Biochemist: An arginine sits in a loop at this site on the target, the DUF721 domain-containing protein from Candidatus Berkelbacteria. How does our antibody Fv meet it?

The target sequence is: MKKIDHFLRHNPKYSRLQKPLEAARICDAARKEARGRFEVVSFKQGLLTVGVSDSSQAANLQAESQMIINEINEKVGERAVKNIRFKIQ

The starting Fv is: VH: QVQLVQSEAEVKKPGSSVKVSCKASGGTSTYYLISWVRQAPGQGLEWMGGIYLRSGNTNYAQKFQGRVTITADKSTSTAYMELSSLRSEDTAVYYCARAEQSILNSGIQYLAYWGQGTLVTVSS VL: DIQMTQSPSSLSASVGDRVTITCRASQSIFNDLNWYQQKPGKAPKLLIYAASNLQSGVPSRFSGSGSGTDFTLTISSLQPEDFATYYCQQSFKKPWTFGQGTKVEIK

Predicted complex (target, then binder):
Amino acid sequence: MKKIDHFLRHNPKYSRLQKPLEAARICDAARKEARGRFEVVSFKQGLLTVGVSDSSQAANLQAESQMIINEINEKVGERAVKNIRFKIQ
Amino acid sequence: QVQLVQSEAEVKKPGSSVKVSCKASGGTSTYYLISWVRQAPGQGLEWMGGIYLRSGNTNYAQKFQGRVTITADKSTSTAYMELSSLRSEDTAVYYCARAEQSILNSGIQYLAYWGQGTLVTVSS
Amino acid sequence: DIQMTQSPSSLSASVGDRVTITCRASQSIFNDLNWYQQKPGKAPKLLIYAASNLQSGVPSRFSGSGSGTDFTLTISSLQPEDFATYYCQQSFKKPWTFGQGTKVEIK
């Protein structure tokens, strides 16, 4: 990831790849922080979408949403995740 | 009321190490980041790194990579910054600062409380 | 790293003047911009957080504005106690970075 990120910053003709690769990096960090509590679906423009098994689990995780966001952003080193959306799946 | 009290000024020789402490007291939040910021004489502010006390996660500025170690003791609410291989240009006032987080602003962080500063002088 | 550039580096103004200090980020930092005041021999003091929020205990003559890359600190009516150096700082991405500072001198 570090080598790809460096390549993209110094080769502007590939700028279209920056957003998908950044989303993958954020999703990977989110998956590590999930610890079986939710499944990562997507990340776009600060919004992390995650899947949960039922509305009870969604409510429990919603109460912890800022702590989950904090844990992801601490690992990434930037305030990338701004909100979490929970989907029942 | 959050208060940050730092260890006393130190005089060090080139090539040695210094460890500055920062004891936090007051406040009710269990989530926070302790950052270390230095200021050379007549110069601006420079962020060195920080530690999230809850998780133990650390972040360091690349400029200090390999020379700075930030640790904490949760039981005493004390953070430490150790800078090794000291040079004369490391002469500075070293501040610890506690970041707060604005939930209403999607978790934006800011250095709300500052210690008094610790002067570290590096001279032969 | 995100570079923060303040303008001007120094200024002199009279009591009662409106003072404006600008800060530009080398990339978007959204609203993750904080302003600090530092007087000689003292630790920095937080004035404005998240671009425009006034810290508790800070006089209402201080205000902040902007988003993205361009930010402004305004002192609506300069007072003698406002003699200090002012710093902007981004908290979007580590390493957190400060502007070089703006020294405000009272005529």

Structural biologist: That is target Arg79, numbering sequentially along each chain. The light chain and heavy-chain CDR-H3 surround it, while the heavy chain also covers a helix bearing target Gln66, Met67, Asn70 and Glu74. All structures and binding effects here are model predictions, not laboratory measurements. Each mutant is compared with the baseline, the best design so far.

Biochemist: What happens with heavy-chain p.Tyr31Lys/p.Gln101Met plus light-chain p.Lys93Ser?

Structural biologist: It is predicted to bind far more weakly, with no reliable placement. Heavy-chain Tyr31 and Gln101 originally meet target Asn70, the latter through a hydrogen bond that methionine cannot replace. Removing light-chain Lys93 might ease repulsion from target Arg9, but any benefit is hidden.

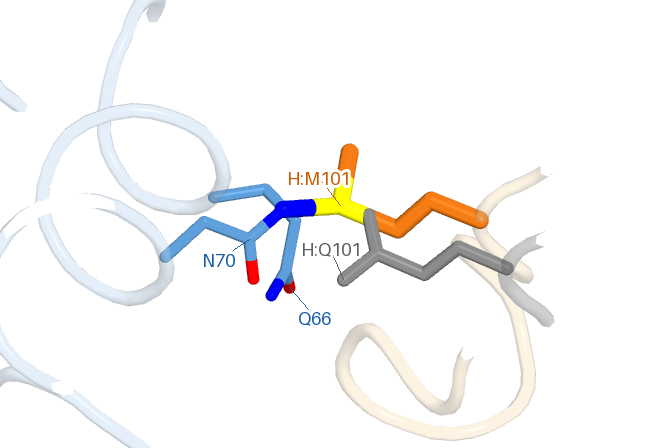
Heavy-chain p.Gln101Met near target Gln66 and Asn70, with the old side chain gray, the new one orange and target residues blue. The close-ups each come from a single predicted structure, whose polar contacts are dashed; the discussion ignores those that don't recur across predictions.

Biochemist: And heavy-chain p.Ser106Pro?

Structural biologist: The change is predicted to be strongly deleterious, and the binding mode becomes uncertain. The serine's backbone hydrogen-bonds to target Arg79. Proline restricts the backbone and lacks an amide hydrogen, which may disturb CDR-H3 in this setting.

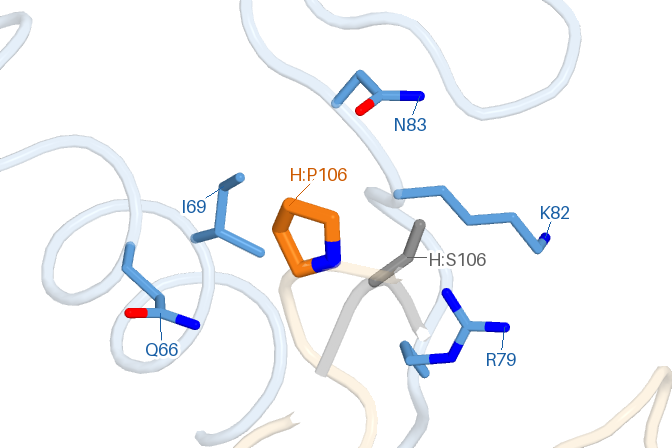
Heavy-chain p.Ser106Pro with target Gln66, Ile69, Arg79, Lys82 and Asn83.

Biochemist: How about heavy-chain p.Arg54Val with light-chain p.Phe30Tyr/p.Asp32Gly?

Structural biologist: That comes out far behind in the prediction, without a dependable pose. In the baseline, heavy-chain Arg54 rests against target Met67, light-chain Phe30 against target Lys82, and light-chain Asp32 forms a salt bridge with target Arg79. Losing that charge pair is a plausible cause, though not isolated.

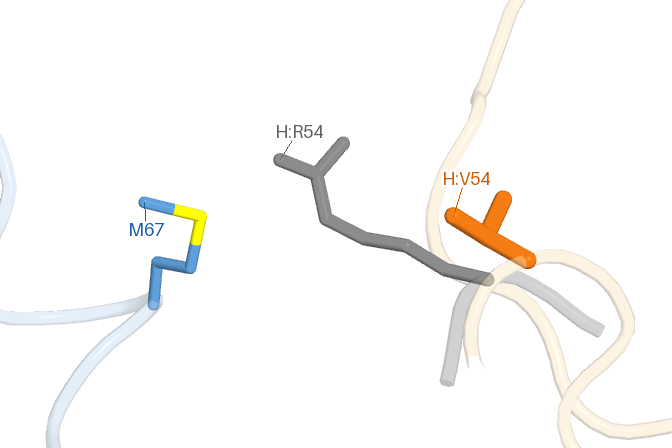
Heavy-chain p.Arg54Val beside target Met67, with the mutant overlaid on the baseline pose.

Biochemist: Heavy-chain p.Gln101Glu/p.Asn105Ser with light-chain p.Phe92Asp?

Structural biologist: These are predicted to weaken binding greatly, leaving the pose unresolved. Heavy-chain Asn105 only grazes target Arg79, whereas light-chain Phe92 lies against it. Both new acids, including the one replacing heavy-chain Gln101's bond to target Asn70, could suffer from the site's nearby glutamates.

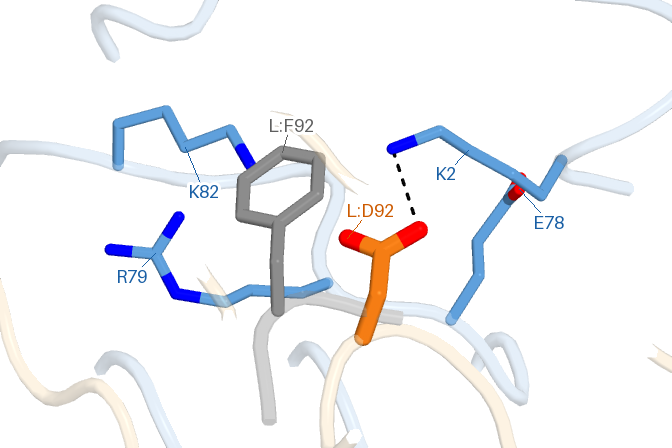
Light-chain p.Phe92Asp with target Lys2, Glu78, Arg79 and Lys82.

Biochemist: What about heavy-chain p.Tyr31Gln/p.Asn59Tyr/p.Gln101Leu?

Structural biologist: It is predicted to bind much more weakly, and it docks differently. Heavy-chain residue 31 moves from target Asn70 to Met67, and residue 101 touches target Asn70 without hydrogen bonding. Residue 59, formerly brushing target Glu74, now hydrogen-bonds to target Glu33 and contacts Arg35 and Glu71. New contacts need not mean a better fit.

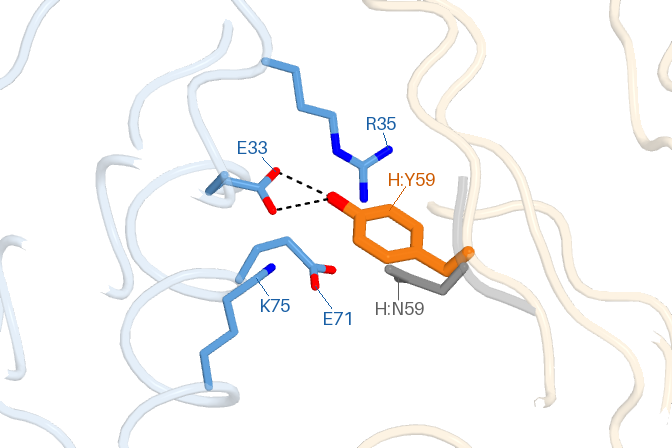
Heavy-chain p.Asn59Tyr with target Glu33, Arg35, Glu71 and Lys75, the old binder overlaid on the new pose.

Biochemist: Heavy-chain p.Tyr31Arg/p.Tyr52Gly with light-chain p.Phe92Tyr?

Structural biologist: The combination is predicted to be highly deleterious, and no convincing arrangement emerges. It removes the heavy-chain rings lying against target Asn70 and Glu74. The light-chain change keeps a ring available for target Arg79, but its own effect cannot be separated.

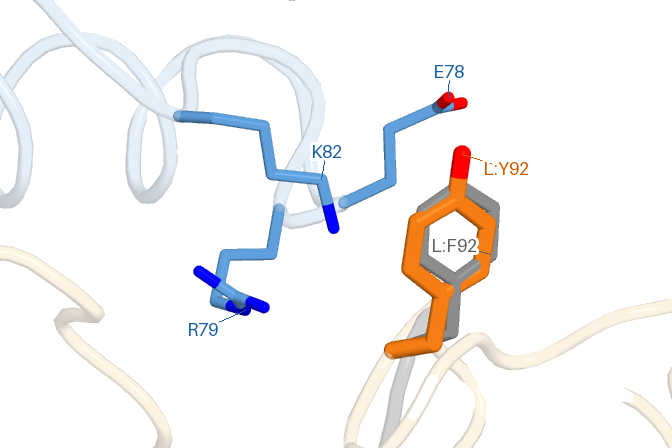
Light-chain p.Phe92Tyr with target Glu78, Arg79 and Lys82.

Biochemist: How does heavy-chain p.Ser55Asn/p.Ile108Tyr with light-chain p.Asp32Ser fare?

Structural biologist: It comes out behind in the prediction, in an altered pose. Heavy-chain residue 55 trades its hydrogen bond to target Glu74 for one to Glu64, and touches target Asn60. Heavy-chain residue 108 leaves target Arg79 for Gln66, while light-chain residue 32 loses its salt bridge and skims target Asn70. Loosening the hold on the arginine may let the antibody slide.

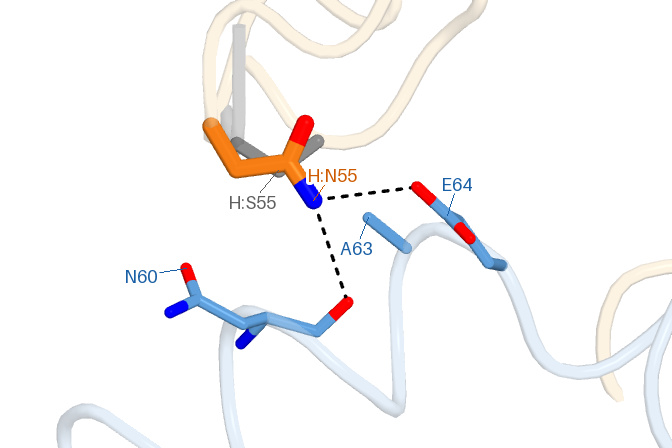
Heavy-chain p.Ser55Asn with target Asn60, Ala63 and Glu64, the old binder overlaid on the new pose.

Biochemist: Heavy-chain p.Ile108Asp with light-chain p.Phe92Lys/p.Lys94Tyr?

Structural biologist: This mutant is predicted to bind far more weakly and has no trustworthy pose. Two hydrophobic neighbours of target Arg79 become charged, one with the arginine's own sign, which may be unfavorable. Light-chain Lys94 originally holds target Gly77 backbone to backbone, a bond tyrosine could in principle keep.

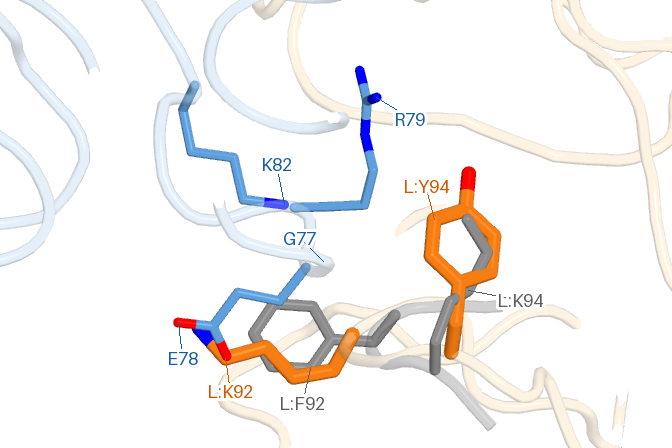
Light-chain p.Phe92Lys/p.Lys94Tyr with target Gly77, Glu78, Arg79 and Lys82.

Biochemist: And heavy-chain p.Tyr31Asn?

Structural biologist: It is predicted to weaken binding. Where the CDR-H1 tyrosine leans on target Asn70, asparagine hardly reaches that residue or target Met67. Heavy-chain Ile103 also loses contact with target Gln66. The ring's bulk probably helps seat the helix.

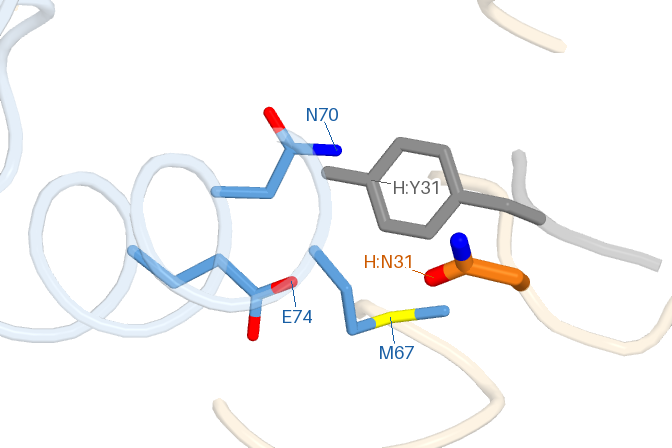
Heavy-chain p.Tyr31Asn with target Met67, Asn70 and Glu74.

Biochemist: What does heavy-chain p.Ser106Asp do?

Structural biologist: It comes out well behind in the prediction. The backbone hydrogen bond to target Arg79 survives, so the contacts do not explain this large loss. An acid near an arginine is no automatic gain.

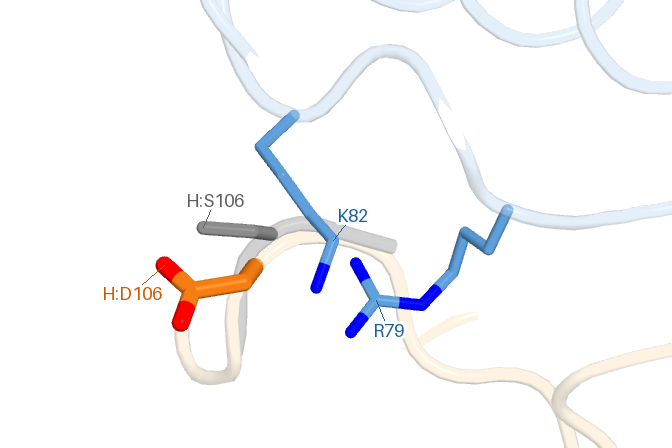
Heavy-chain p.Ser106Asp with target Arg79 and Lys82.

Biochemist: Heavy-chain p.Tyr52Phe?

Structural biologist: That is predicted to weaken binding sharply, and the placement becomes unreliable. This CDR-H2 tyrosine lies against target Glu74. Only its hydroxyl is removed, suggesting that the polar tip matters beside the acid, although no specific hydrogen bond is evident.

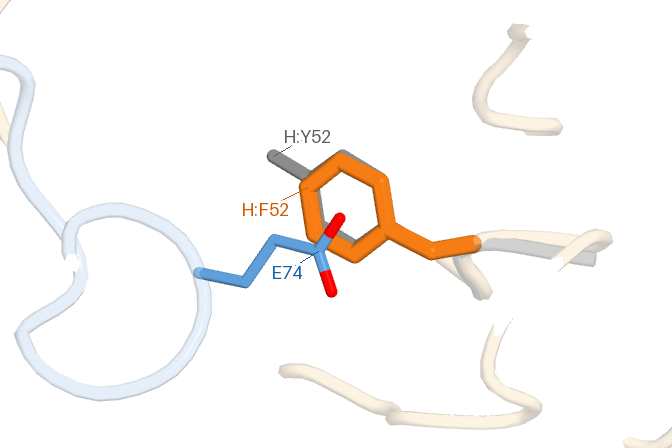
Heavy-chain p.Tyr52Phe beside target Glu74, with the mutant overlaid on the baseline pose.

Biochemist: Light-chain p.Phe92Gly?

Structural biologist: The change is predicted to be roughly neutral, so the baseline stays. The ring's contact with target Arg79 disappears, but the hydrogen bond between their backbones persists. Apparently the phenylalanine ring contributes little here.

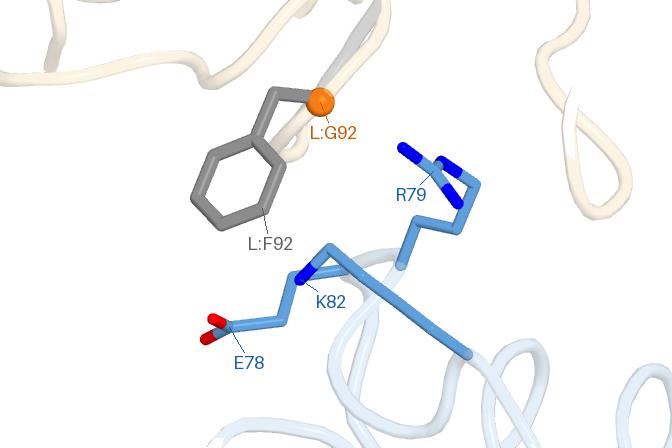
Light-chain p.Phe92Gly with target Glu78, Arg79 and Lys82.

Biochemist: What about heavy-chain p.Leu33Met/p.Ser106Pro with light-chain p.Phe92Tyr?

Structural biologist: It is predicted to bind far more tightly, and all three changes enter the baseline. Light-chain Tyr92 keeps its hold on target Arg79 and adds a hydrogen bond to target Glu78. Heavy-chain Pro106 gives up the bond to target Arg79 and settles against Gln66, which heavy-chain Ile103 leaves. Heavy-chain Tyr31 gains contact with target Met67 and Glu74, and heavy-chain Asn59 bonds to the latter's backbone.

Heavy-chain residue 33 has no consistent target contact before or after. Since the proline alone is predicted to be deleterious, its effect seems to depend on context, and no single change earns the credit.

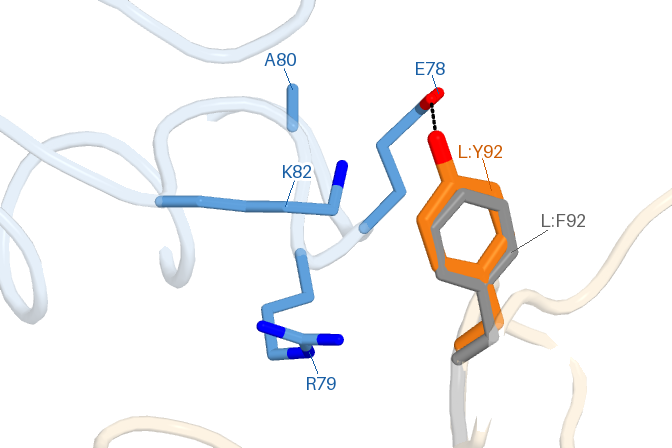
Light-chain p.Phe92Tyr with target Glu78, Arg79, Ala80 and Lys82.

Biochemist: Heavy-chain p.Asn57Thr with light-chain p.Asp32Asn/p.Tyr92Phe?

Structural biologist: The mutant comes out far behind the new baseline in the prediction, with no settled pose. It alters heavy-chain Asn57, which hydrogen-bonds to target Glu74, neutralizes the salt-bridge partner of target Arg79, and removes the hydroxyl suited to target Glu78. Any of these might contribute.

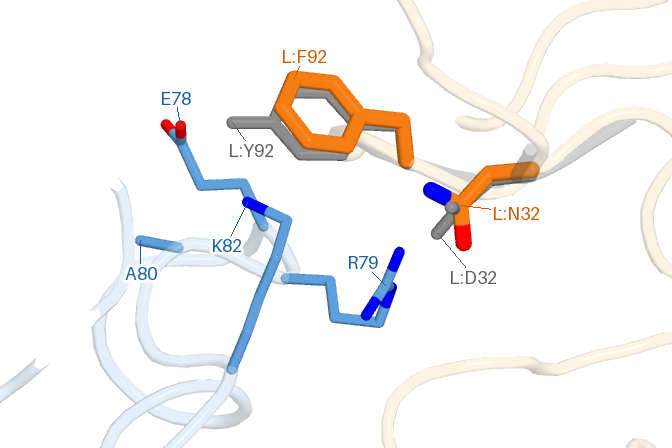
Light-chain p.Asp32Asn/p.Tyr92Phe with target Glu78, Arg79, Ala80 and Lys82, the mutant overlaid on the baseline pose.

Biochemist: And heavy-chain p.Gln101Tyr?

Structural biologist: It is predicted to strengthen binding, and is carried forward. Glutamine hydrogen-bonds to target Asn70, whereas tyrosine lies against it and hydrogen-bonds to target Glu74, probably profiting from both ring and hydroxyl. Heavy-chain Tyr31 switches its hydrogen bond from target Glu74 to Asn70, heavy-chain Asn57 loses its bond to target Glu74, and light-chain Tyr92 nestles against target Glu78.

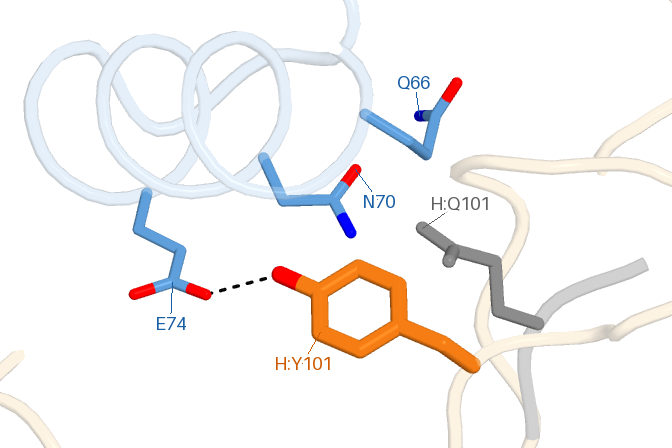
Heavy-chain p.Gln101Tyr with target Gln66, Asn70 and Glu74.

Biochemist: Which design is best overall?

Structural biologist: The one with heavy-chain p.Leu33Met/p.Gln101Tyr/p.Ser106Pro and light-chain p.Phe92Tyr. It is predicted to bind far more tightly than the start, with a confidently modelled interface.

Its sequence is: VH: QVQLVQSEAEVKKPGSSVKVSCKASGGTSTYYMISWVRQAPGQGLEWMGGIYLRSGNTNYAQKFQGRVTITADKSTSTAYMELSSLRSEDTAVYYCARAEYSILNPGIQYLAYWGQGTLVTVSS VL: DIQMTQSPSSLSASVGDRVTITCRASQSIFNDLNWYQQKPGKAPKLLIYAASNLQSGVPSRFSGSGSGTDFTLTISSLQPEDFATYYCQQSYKKPWTFGQGTKVEIK

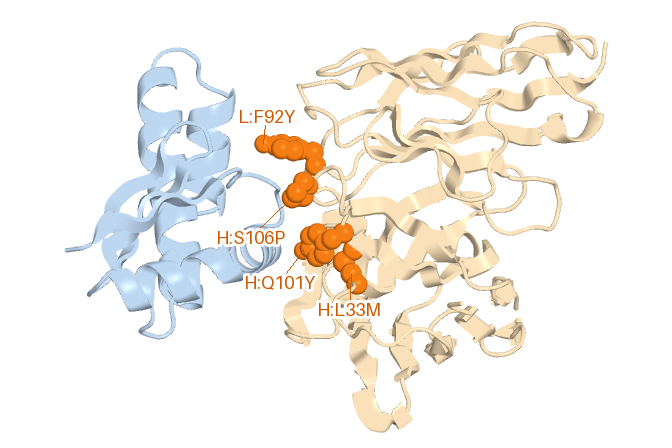
The final complex, with the target pale blue, the binder pale orange and side chains differing from the start as orange spheres.

Biochemist: So what does this target want?

Structural biologist: Along its helix, the predictions favor tyrosines at heavy-chain 31, 52 and 101, offering rings and hydroxyls to target Asn70 and Glu74. At target Arg79, they favor an acid at light-chain 32 and a hydrophobic side chain at heavy-chain 108, though neither is examined alone. Light-chain 92 and 94 hold the target loop through their backbones, with tyrosine at 92 also reaching target Glu78. Heavy-chain Arg54 and light-chain Phe30 cover target Met67 and Lys82.

The predictions argue against shrinking heavy-chain Tyr31, removing heavy-chain Tyr52's hydroxyl, putting aspartate at heavy-chain 106, and combinations that drop the salt bridge. They favor heavy-chain Pro106 only alongside its accompanying changes.